Side-chain swaps in a minibinder against a tRNA 2-thiouridine-synthesizing protein

The target was a tRNA 2-thiouridine-synthesizing protein from Pseudoalteromonas.

Target sequence: MNTLHIFSKPLSTFSTFRSVTVTSLISDSDGILLMGEACFDQASYQNLASQQYVLSHCLVARGITAHPSFSSISDVEWVTLIDNAKKSITW

Starting binder sequence: SLLLKETVKNLNKFESLINSLLKDAGVKERFSFKKVIKSVKKGEKKSLEEAIEKMIKVMQKLKPYGTSKQASKLLDIADKIVELLKEYLN

Structure prediction before any mutation:
């Protein structure tokens, strides 16, 4: 994994410019991690990267399930994901 | 007008920050918003599209070199430029 892109807000709350720019910066060799309120908007983030993750405790706290295109991960797995990525960007 | 002054100020701030980041990364390429600023000063409605396209292109070029804080700051300035231009050109 090259870059891990971390999102805590729904993509729908981004300005048009910001959403187009951010999605244009995600490549197939990158990964996505959703947390917080971004968990409500998983469908908008689908298929932007080959590796797509969502924090399990964020889903449980909100009473929602993982979208089919995302893998639910623990906080321990989140630490491992950061350690394995060349870099991470929080949007 | 104040909108024009503020728009040009933010375009120059965006340009300055971009070129500073490239310099710190040892990259020789530089970007200029001179043509976009000229179009803005003439009140040309196409200047909004030109500014957006150039800012996206520049952000794509910076991806290998930028940090989360730098990327966030550039996007905040860019959002302000788009907001100001929409208001100025209306």

The structures and binding effects here are all model predictions, and experiments might show something different.

The first candidate carried M55W, in the binder's third helix. The starting design had no reliable placement on the target, so M55 had no contacts to read. In this variant, the predicted interaction was weakened. The tryptophan version could not be placed reliably either, which left the drop unexplained, and M55 stayed.

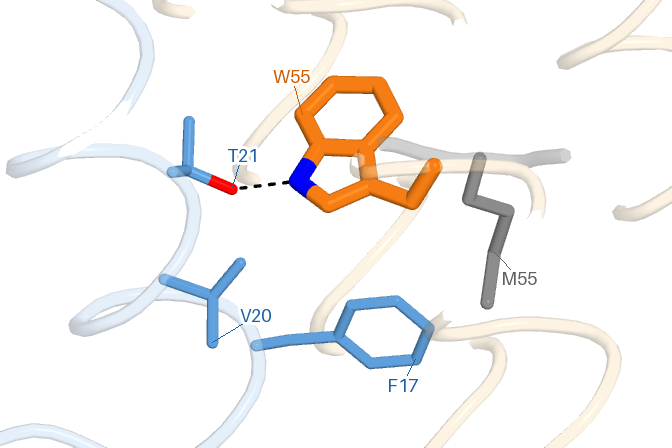
M55W near target F17, V20 and T21, with the old side chain in gray, the new one in orange and target residues in blue. In every panel, a dashed line is a polar contact in that particular model; some don't hold up in repeat predictions, and the text doesn't count them.

D79F replaced an aspartate in the binder's fourth helix, again with no known partners. According to the prediction, it made the binder worse at holding the target. The pose remained uncertain, so contacts offered no explanation, and the swap was dropped.

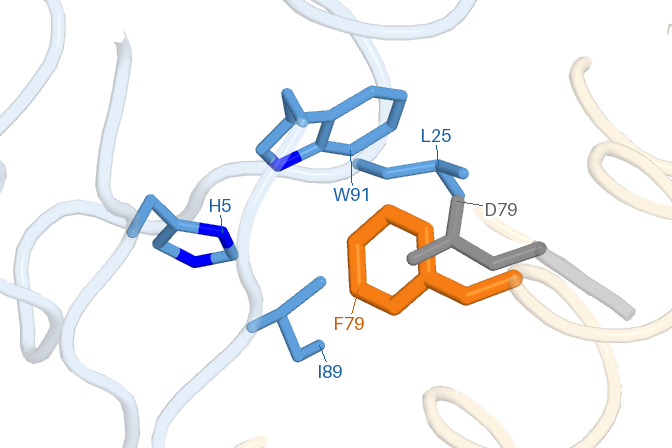
D79F with target H5, L25, I89 and W91, the old binder superposed on the new pose.

Next door, A78G removed a methyl group whose surroundings were equally uncertain. With this swap introduced, the computed verdict was a large improvement, and the candidate became the best design so far. The binder now took a definite pose, with G78 just grazing target F17. Probably the helix had to approach that ring so closely that even alanine got in the way.

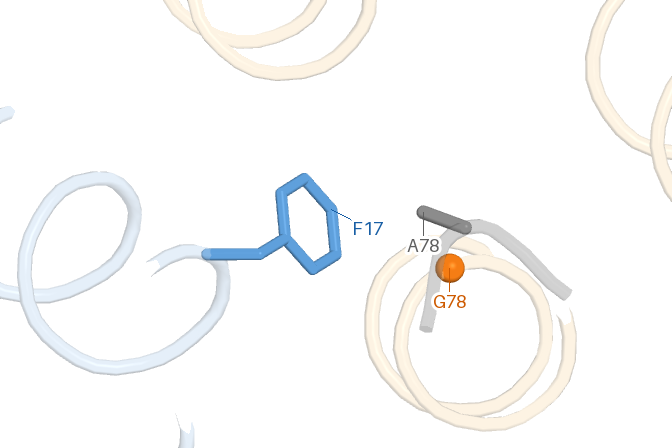
A78G beside target F17.

L75Y changed a fourth-helix leucine that lay against target F17, R18, T21 and W91. With tyrosine there, the binder was predicted to grip the target far worse, and L75 was kept. The defined pose was gone, presumably because a long, rigid ring with a polar tip could not fit the space the leucine had filled.

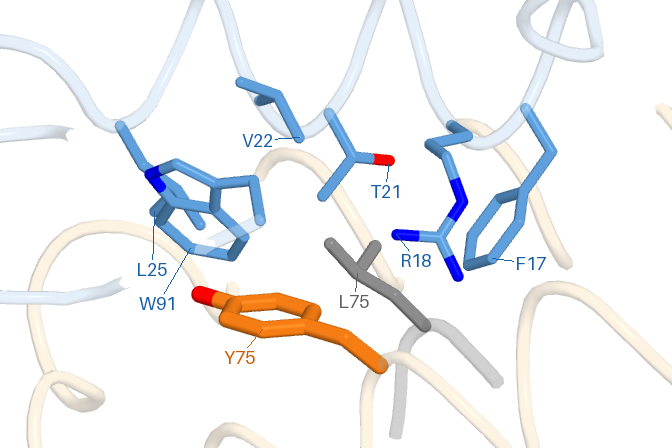
L75Y superposed on the earlier design's pose, with target F17, R18, T21, V22, L25 and W91.

K63H altered a third-helix lysine that hydrogen-bonded to the backbone of target S24 and rested on L25 and S27. The modelled binding verdict was favorable, and the swap was carried forward. H63 still touched target L25, and its backbone bonded to target K87. Elsewhere, binder S68 gained a hydrogen bond to the target's T90 backbone and binder Q60 met target L25. Binder I56 moved from target F17 and V20 to T21, while binder F14 left F17. The gain may have come from this reseating against the target's strand more than from histidine itself.

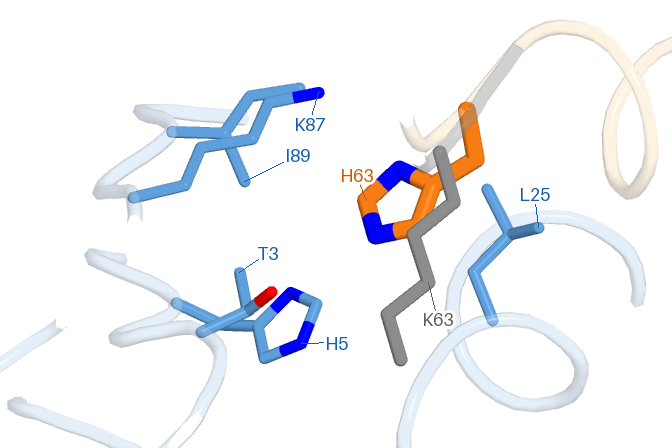
K63H with target T3, H5, L25, K87 and I89, the old binder superposed on the new pose.

G78I put a branched side chain where the binder's glycine had skimmed target F17. Binding after this swap was predicted to be greatly reduced, so the glycine stayed. No dependable pose remained. Alanine had behaved similarly, which suggested that this spot had essentially no room for a side chain.

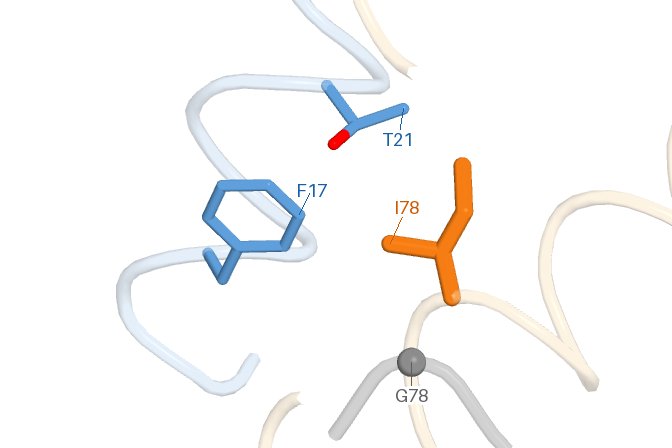
G78I with target F17 and T21.

Q60T shortened the third-helix glutamine that leaned on target L25. In this variant, the computed interaction was greatly weakened, and Q60 was retained. The threonine only brushed target S24 and L25. It probably lacked the reach to cover that surface, and a branch so near the backbone also tends to suit a helix poorly.

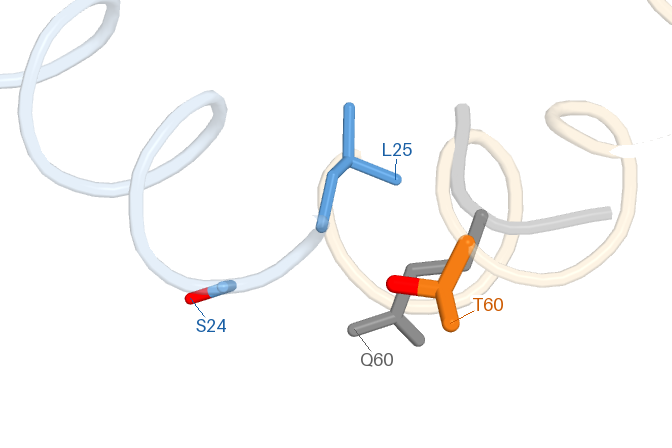
Q60T with target S24 and L25.

L75I exchanged the binder leucine among target F17, R18, T21 and W91 for its isomer. The prediction made this binder far worse at holding the target, and it was set aside. It could no longer be placed with confidence. Since size and hydrophobicity had hardly changed, this result and the tyrosine one pointed to a need for leucine's particular shape.

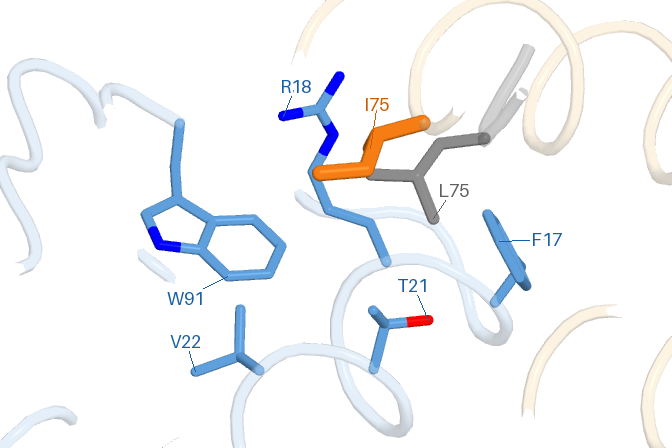
L75I with target F17, R18, T21, V22 and W91.

Another candidate combined Q60I, S68H and V82D. Binder Q60 had touched target L25, while in the fourth helix S68 had bonded to the target's T90 backbone and V82 had sat on target F17. With all three introduced, the predicted verdict was severe impairment, and none was kept.

I60 lay on target S24 and L25, H68 kept the T90 bond and reached target I89, and D82 met target S15 and F17 while bonding to the T16 backbone. Binder F14 returned to target F17, binder I56 slid from target T21 back to F17 and V20, and the backbones of binder H63 and G66 let go of target K87. A carboxylate against an aromatic ring could have been costly, as could the lost strand bonds, but no single swap could be blamed.

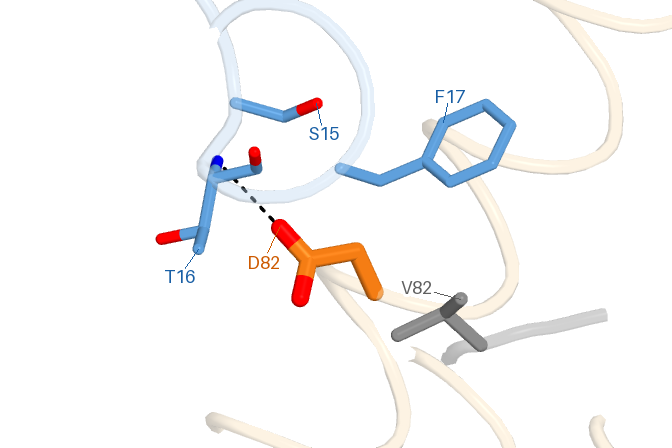
V82D with target S15, T16 and F17.

P64R replaced a proline near the end of the third helix that made only glancing contact with target K87. With arginine, the binder was expected to grip far worse, so P64 stayed. R64 found no lasting partner. Binder H63 and G66 lost their backbone bonds to target K87, S68 lost its bond to target T90, and I56 regained target F17 and V20. The proline's rigidity had probably shaped the turn that presented these hydrogen-bonding groups to the strand.

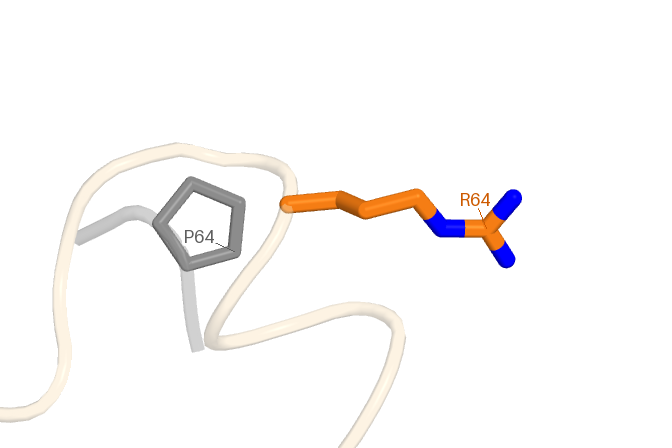
P64R, the old binder superposed on the new pose, with no target residue near enough to draw.

M59W enlarged a third-helix methionine that pressed on target T21. Here the computed verdict was strongly unfavorable, and the swap was discarded. The model gave no trustworthy pose. A slim, flexible methionine could presumably adapt to the gap between the helices, whereas an indole ring would have pushed them apart.

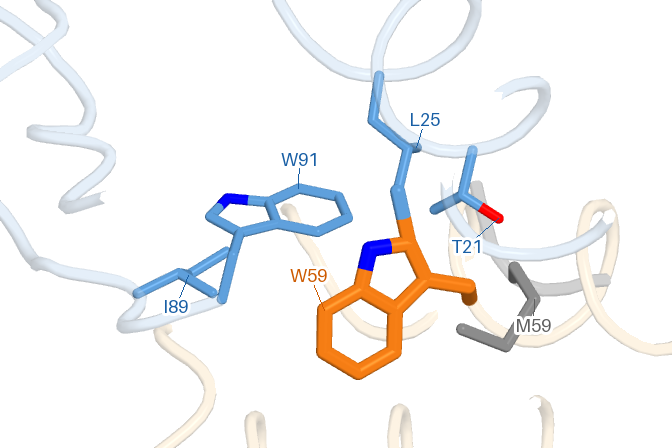
M59W with target T21, L25, I89 and W91.

D79Y revisited the binder aspartate, which in the best design so far hydrogen-bonded to target S15 and formed a salt bridge with target R18. Modelled binding after the swap was sharply reduced, and D79 remained. The pose became uncertain. Phenylalanine had also fared worse here, consistent with a need for a small, negatively charged group beside the arginine.

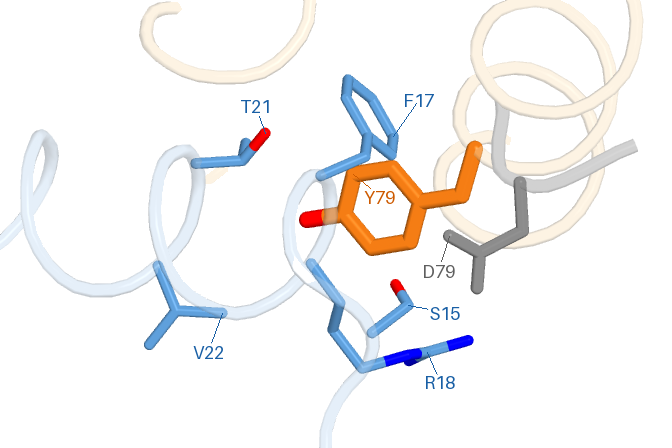
D79Y superposed on the earlier design's pose, with target S15, F17, R18, T21 and V22.

S72W changed a fourth-helix serine that scarcely reached target R18. The predicted interaction in this variant was weakened, and it was not carried forward. W72 did lie against target R18 and W91 and bond to the T90 backbone, and binder Q60 gained a bond to the target's S24 backbone. However, binder L75 came off target F17. The bulky ring may have made its contacts at the expense of the neighboring fit.

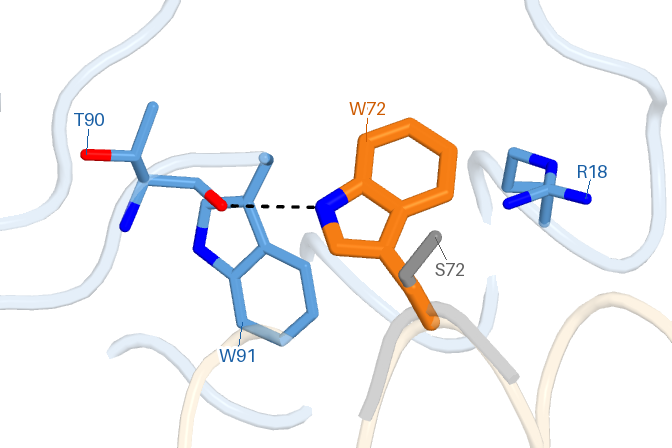
S72W with target R18, T90 and W91.

S72N put an amide in place of that same serine at the fringe of target R18. According to the prediction, it made the binder better at holding the target, and this became the best design so far. N72 bonded to the target's T90 backbone and nestled against W91. Asparagine apparently offered much the same link to the strand as tryptophan had, but was small enough to leave its neighbors undisturbed.

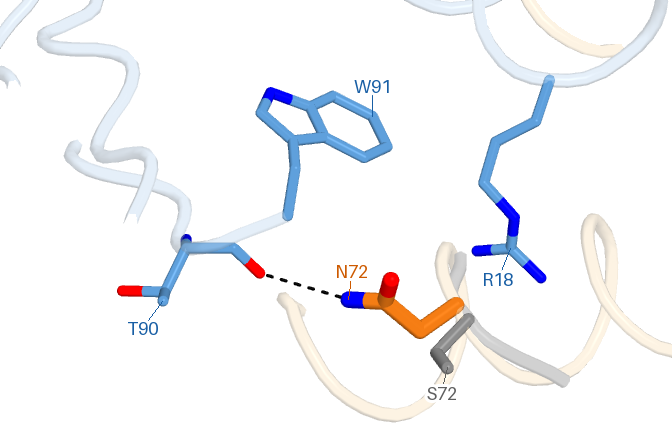
S72N with target R18, T90 and W91.

D76I removed another fourth-helix aspartate that was salt-bridged to target R18. With it introduced, the computed verdict was impairment, so D76 was kept. The isoleucine barely met the arginine, although binder S68 picked up a contact with target I89. Loss of the charge pair was the likeliest cause.

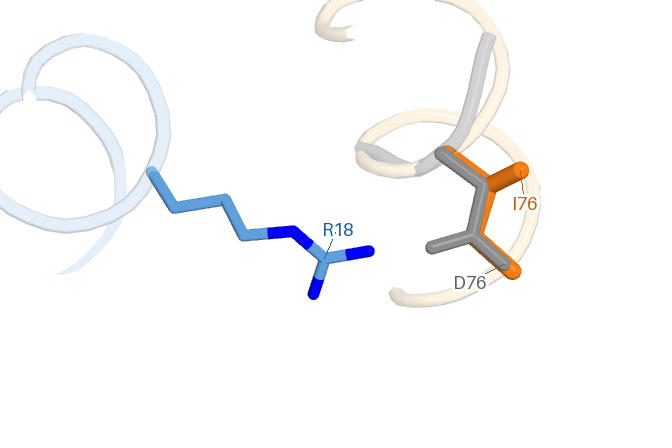
D76I beside target R18.

I56K placed a charge in the third helix, where isoleucine had rested on target T21. With it, the binder was predicted to grip about the same, and the best design so far kept I56. K56 lay against target S24 instead, and binder I52 settled onto target F17. The contacts gained and lost may simply have balanced.

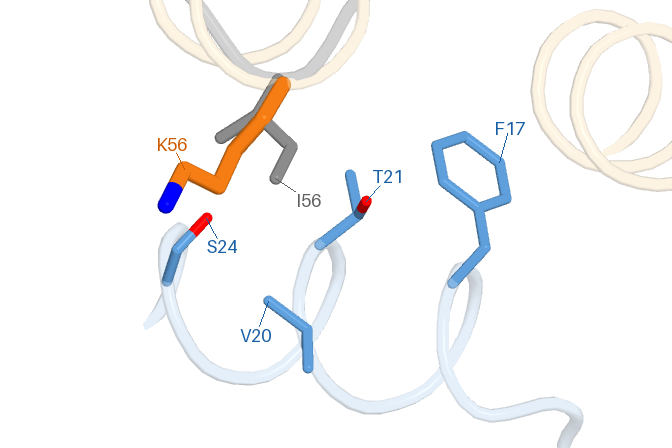
I56K with target F17, V20, T21 and S24.

I52K, H63K and G66M came together in one candidate. In the third helix, I52 had grazed target F17, and H63 had touched target L25 and I89. Both H63 and the loop residue G66 had bonded through their backbones to target K87. For this combination the predicted verdict was favorable, and all three swaps were adopted.

K52 now packed against target F17. K63 lay on target T3 and L25, hydrogen-bonded to the L25 backbone and formed a salt bridge with D30. Binder positions 63 and 66 kept their backbone bonds to target K87, and P64 joined them. The salt bridge was a plausible contributor, since the earlier lysine at 63 had sat differently and lacked it, but the swaps were not separated and none could take the credit alone.

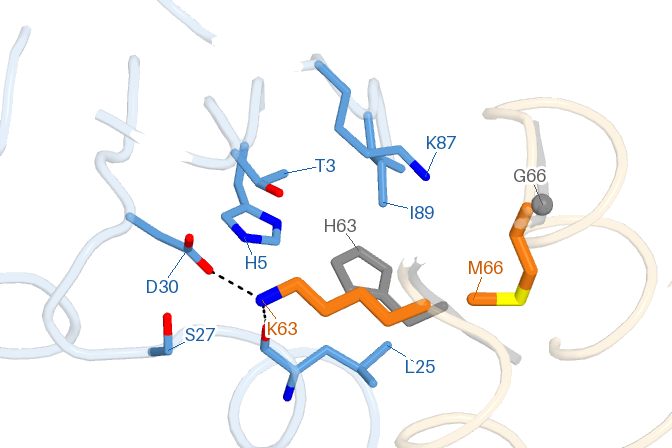
H63K and G66M with target T3, H5, L25, S27, D30, K87 and I89.

That candidate was the best overall, with a confidently modelled interface and far better predicted binding than the start. It differed from the start by I52K, G66M, S72N and A78G, position 63 having returned to lysine.

Final binder sequence: SLLLKETVKNLNKFESLINSLLKDAGVKERFSFKKVIKSVKKGEKKSLEEAKEKMIKVMQKLKPYMTSKQANKLLDIGDKIVELLKEYLN

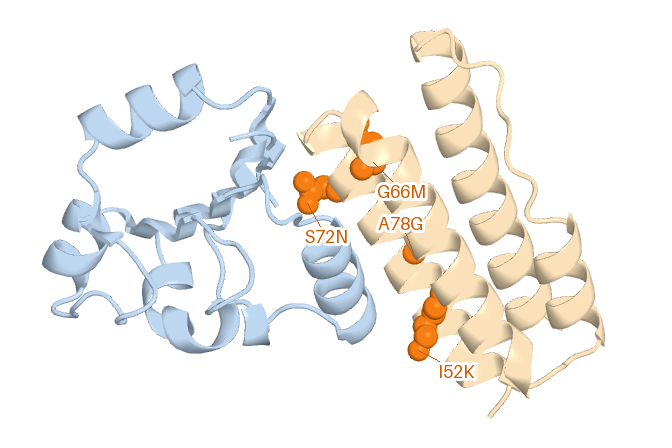
The whole final complex, with the target in pale blue, the binder in pale orange and side chains that differ from the start as orange spheres.

Taken together, the predictions favored a binder that fitted closely over the target's helix from F17 to L25 and over nearby W91. On the binder's fourth helix, that meant glycine at 78 to leave room for target F17, leucine at 75, and aspartates at 76 and 79 to pair with target R18. Binder A71 and V82 added small nonpolar contacts. On the third helix, M55 and M59 covered target F17 and T21, and the long side chain of Q60 reached target S24 and L25. Position 56 accepted either isoleucine or lysine.

The predictions also favored hydrogen bonds to the target's strand at K87 and T90. These came from the binder's backbone around P64, from S68 and from a compact amide at 72. The preference at 63 seemed to depend on context, with lysine reaching target D30 in the company of K52 and M66. The changes to avoid were aromatic rings at 55, 59, 72, 75 and 79, a side chain at 78, isoleucine at 75, threonine at 60, and loss of the proline at 64 or of either aspartate facing target R18.